Researcher: The target is the regulatory protein RecX from Desulfuromonadia, or possibly one domain of it: MAREVDSSMHSRPERRRDPLSTALDILSRRDHSEAELARKLRSRGVDAGEIDRIVARLREFGYLDDRRVACRLAESALAQGKMVGARLRVELRRRGIPPELAEEALAQAAAGCDERALVGDLLARKFPGFDPAVADPREKRRVVGWFQRRGFGLSAILEALRCPVDE

The binder is a nanobody, numbered sequentially along its chain: QVQLVESGGGLVQAGGSLRLSCAASGSTFSNDLVGWYRQAPGKQRELVAAIIGNGRPNYADSVKGRFTLSRDNAKNTVYLQMNSLKPEDTAVYYCNVFSDSDYWGQGTQVTVSS

How does it sit?

Modeller: Every structure and binding outcome here is an in silico prediction, not a measurement. The binder's L33, Y37, L47 and A50 surround the target's F61, and Y37 hydrogen-bonds to E60. CDR2 lies along the target's Y63. In CDR3, F98 rests against the target's L20, R53, I54 and R57, while N96 hydrogen-bonds to R57 and D102 forms a salt bridge with it.

Researcher: The first step is N96→Y/S101→Y/D102→H/Y103→F, all in CDR3. What happens?

Modeller: Predicted binding is greatly reduced, and no reliable pose emerges. The edits replace both polar partners of the target's R57, a plausible cause, though none can be blamed individually. The start remains the working design.

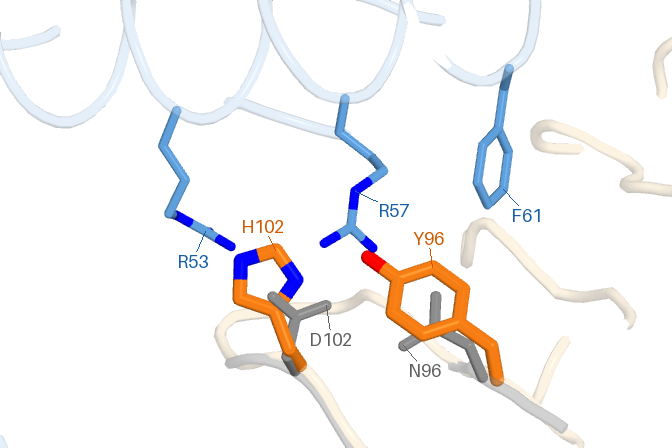
D102→H and N96→Y, laid onto the earlier pose near target R53, R57 and F61, with old side chains gray, new ones orange and target residues blue. Only one of the repeated predictions is pictured each time, with dashes for its possible hydrogen bonds; the description keeps to bonds found in a majority of the models.

Researcher: What about N58→F in CDR2?

Modeller: It underperforms badly in silico and is dropped. Asparagine hydrogen-bonds to the backbone of the target's F61. A phenyl ring cannot do that and may be too bulky, and the binder finds no dependable placement.

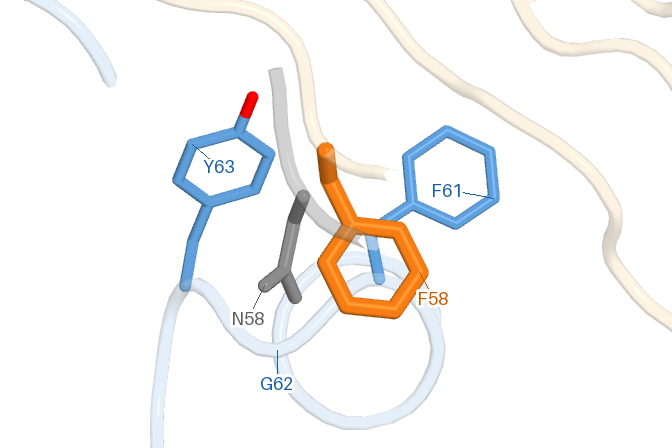
N58→F beside target F61, G62 and Y63.

Researcher: And I52→D, in the same loop?

Modeller: The modelled interaction gets stronger, making this the working design. Aspartate keeps isoleucine's contacts with the target's L24 and Y63 and adds a backbone hydrogen bond to Y63. The binder's L33 now reaches both residues too, so the shorter side chain may allow a closer fit.

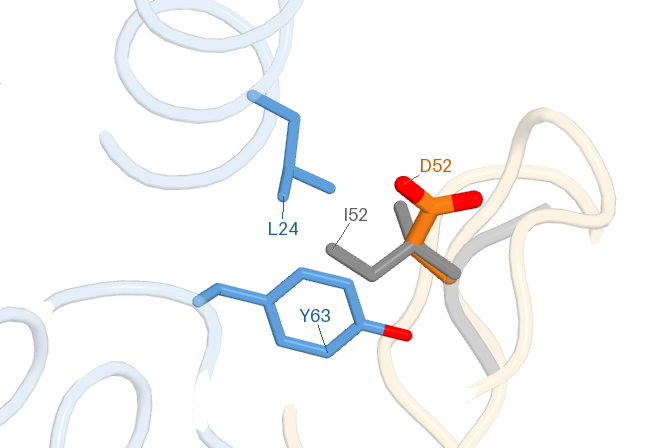
I52→D with target L24 and Y63.

Researcher: How does A50→M in CDR2 fare?

Modeller: Predicted affinity decreases sharply, so alanine stays. Its methyl group sits against the target's F61, whereas methionine yields no trustworthy pose. There is probably no room for a long side chain.

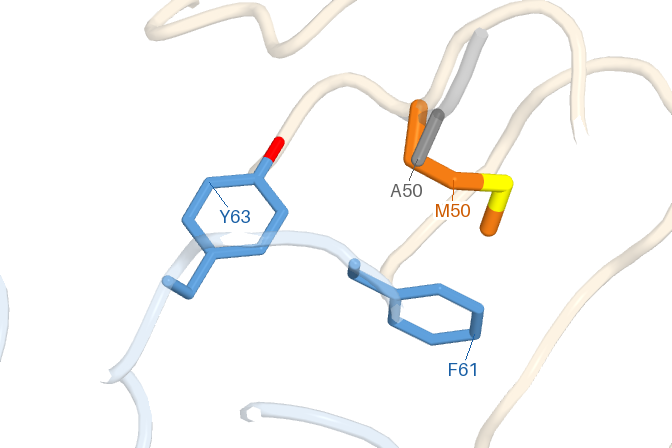
A50→M next to target F61 and Y63.

Researcher: Suppose we take N58→S?

Modeller: That is predicted to impair binding severely, and it is discarded. Serine still hydrogen-bonds to the target's F61 backbone and touches Y63, although the binder's L33 loses the target's L58. These contacts hardly explain so large a drop.

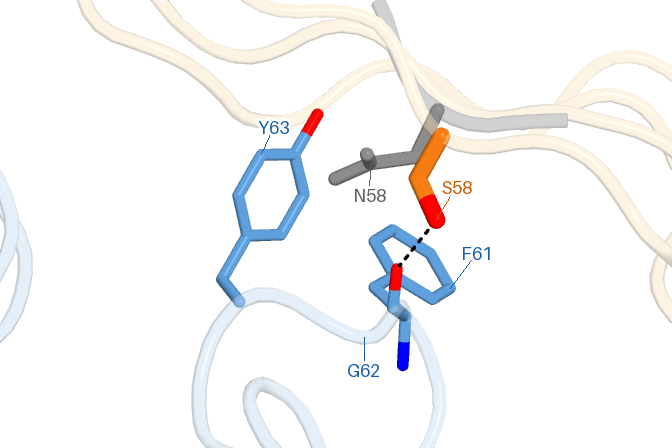
N58→S near target F61, G62 and Y63.

Researcher: What does D102→N do in CDR3?

Modeller: The modelled interaction gets much weaker, so aspartate is retained. The salt bridge to the target's R57 disappears and the binder adopts another pose, with N102 hydrogen-bonded to the target's D25. Since the side chains are similar in size, the negative charge probably matters.

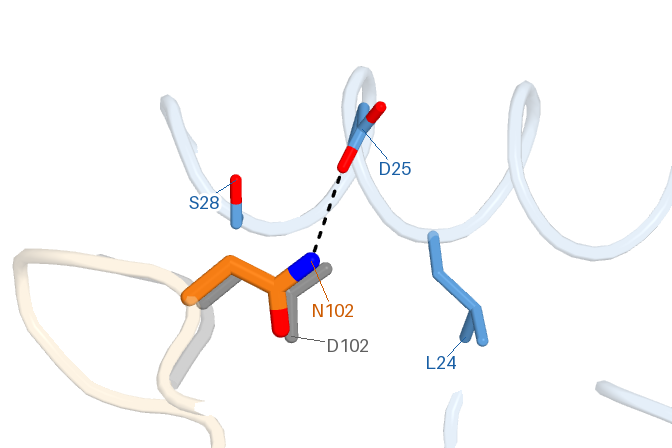
D102→N with target L24, D25 and S28, the old binder laid onto the new pose.

Researcher: Next is F29→I/L33→I/G53→S/D100→P, across all three CDRs.

Modeller: Predicted binding is improved, and the whole set enters the working design. I33 keeps the target's L24, F61 and Y63 but gives up L20 and L58. P100 lies against the target's I54, a nonpolar pairing, where aspartate only grazed R53. Position 29 stays off the target, and position 53 still just brushes L24.

Elsewhere, the binder's Y37 gains a hydrogen bond to R57 and F98 reaches F61, while F98 and S99 lose the target's R53. No single edit can take the credit.

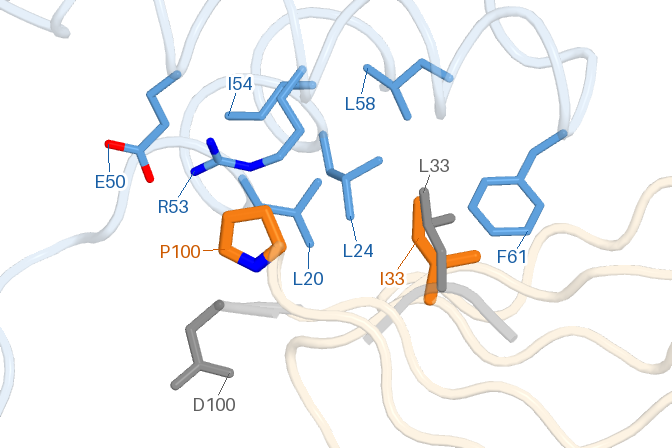
L33→I and D100→P among target L20, L24, E50, R53, I54, L58 and F61.

Researcher: And D32→Y/S53→K/N96→Q/P100→F, again spanning the CDRs?

Modeller: Predicted affinity falls steeply, and none is kept. Every replacement is larger, and they alter both the binder's N96, bonded to R57, and P100, resting on I54. Crowding is possible, but without a credible pose the cause stays open.

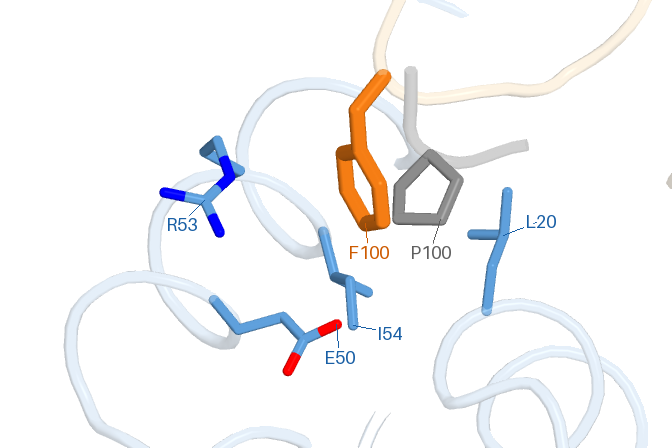
P100→F near target L20, E50, R53 and I54.

Researcher: What of G26→T/N31→S/S99→T/P100→L, in CDR1 and CDR3?

Modeller: This set underperforms heavily in silico and is left behind. L100 loses proline's contact with the target's I54, S31 loses a faint touch, and positions 26 and 99 change little. The target's R57 trades its bonds with Y37 and D102 for bonds to the backbone of the binder's V97 and F98. That may be a poor exchange, even though F98 gains the target's L58.

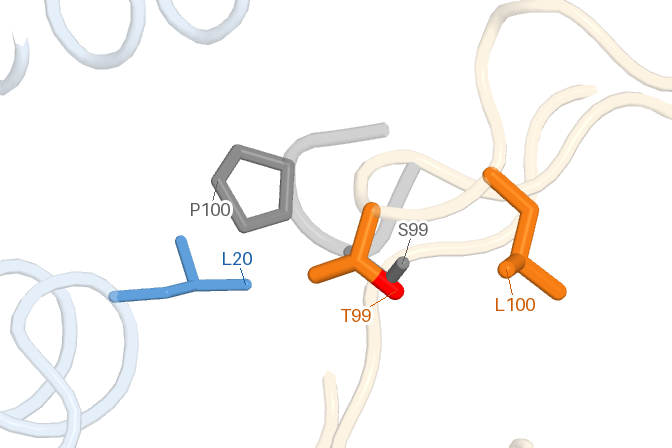
P100→L and S99→T near target L20, the old binder laid onto the new pose.

Researcher: How about N54→G in CDR2?

Modeller: Predicted binding is essentially unchanged, and so the working design stands. Asparagine only skims the target's L24 and S28, so glycine apparently gives up little by losing touch.

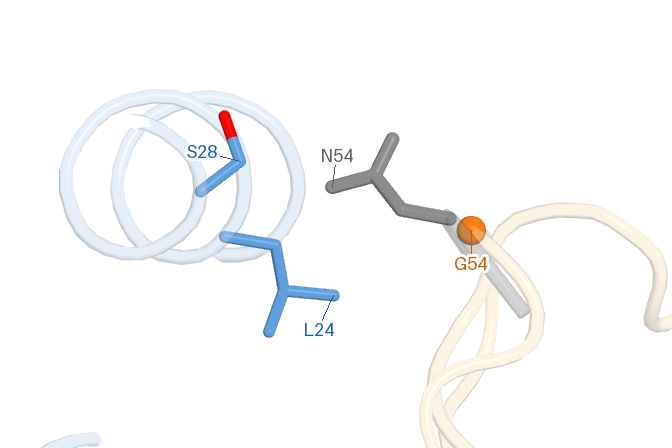
N54→G by target L24 and S28.

Researcher: And I51→M, also in CDR2?

Modeller: The modelled interaction gets weaker, so isoleucine stays. Both side chains only graze the target's Y63, though the binder's R56 stops leaning on it. The effect may be indirect, through loop shape, but the contacts don't settle it.

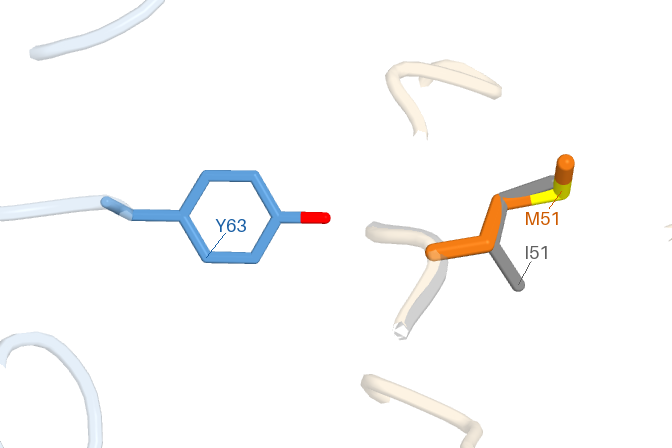
I51→M near target Y63.

Researcher: What comes of S99→G in CDR3?

Modeller: Predicted affinity increases, and glycine joins the working design. Serine scarcely reached the target's L20, whereas G99 makes a backbone hydrogen bond to R53. The binder's F98 regains R53 and I33 regains L20, although R56 loses its packing with Y63. Glycine's backbone freedom may let the loop settle against the helix.

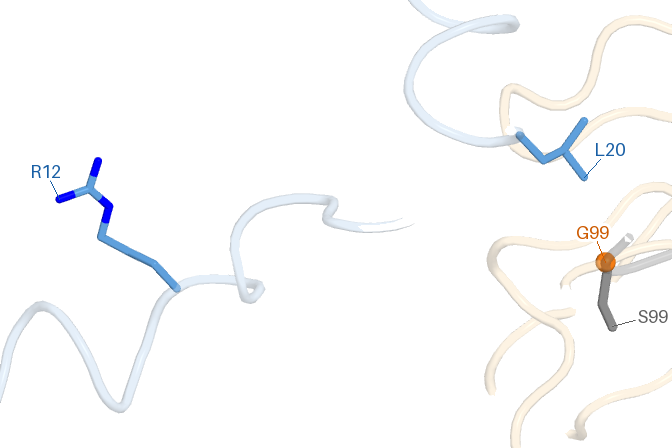
S99→G with target R12 and L20.

Researcher: Then S101→R, in the same loop?

Modeller: Predicted binding holds about level, and the edit is not adopted. Neither side chain makes a lasting contact with the target, which probably explains the tolerance.

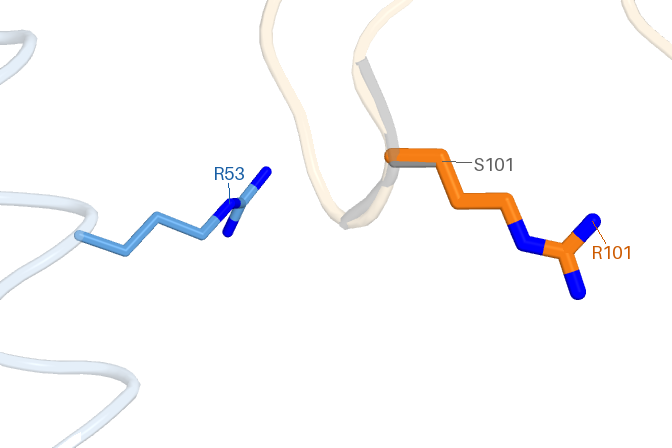
S101→R near target R53.

Researcher: What about its neighbour, D102→L?

Modeller: It is predicted to impair binding, so aspartate remains. The salt bridge to R57 goes and the pose shifts, placing leucine against the target's L27, S28 and Y63. Like asparagine, it lacks the charge that seems to hold this orientation.

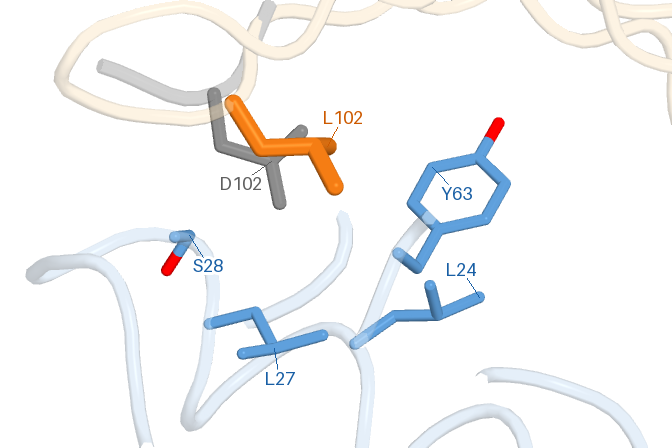
D102→L with target L24, L27, S28 and Y63, the old binder laid onto the new pose.

Researcher: And R56→Y in CDR2?

Modeller: Predicted affinity is about the same, and arginine is kept. Tyrosine loses the hydrogen bond to the target's L24 backbone and the contact with S28, but preserves the backbone bond to Y63. The binder's N58 gains a bond to the target's G62 backbone, perhaps compensating.

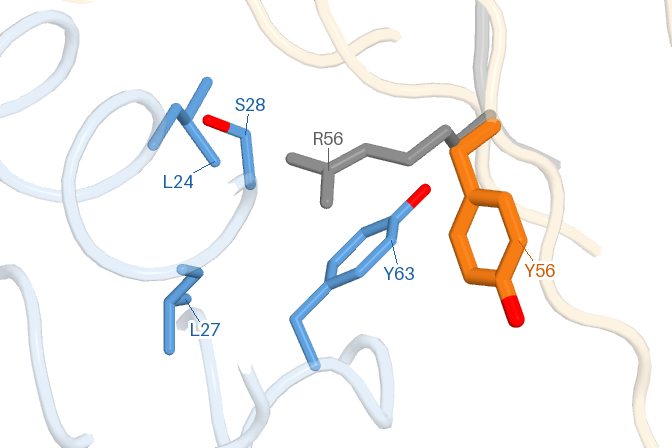
R56→Y among target L24, L27, S28 and Y63.

Researcher: Which design comes out best overall?

Modeller: The one carrying F29→I/L33→I/I52→D/G53→S/S99→G/D100→P, which far outperforms the start in silico and has a confidently predicted interface: QVQLVESGGGLVQAGGSLRLSCAASGSTISNDIVGWYRQAPGKQRELVAAIDSNGRPNYADSVKGRFTLSRDNAKNTVYLQMNSLKPEDTAVYYCNVFGPSDYWGQGTQVTVSS

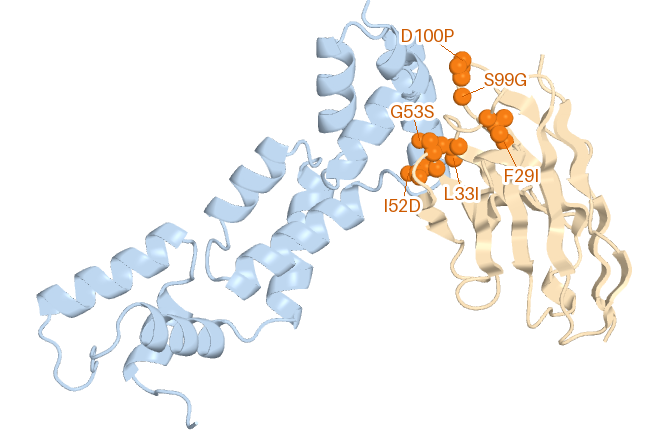
The final complex, with the target pale blue, the binder pale orange and side chains that differ from the start as orange spheres.

Researcher: So what does this target want from a binder?

Modeller: The predictions favor nonpolar cover for the target's L20, L24, F61 and Y63, supplied by the binder's I33, L47, F98 and a small A50. The target's R57 is best served by a negative charge at 102, with hydrogen bonds from N96 and Y37, which also engages E60. Along the target's F61 to Y63, they favor backbone bonds from positions 50, 52 and 56, with aspartate at 52 and asparagine specifically at 58. Glycine at 99 suits the approach to the target's R53.

Positions 54, 56 and 101 tolerate the replacements tried. The predictions argue against bulk at 50, methionine at 51, phenylalanine or serine at 58, and removing the charge at 102.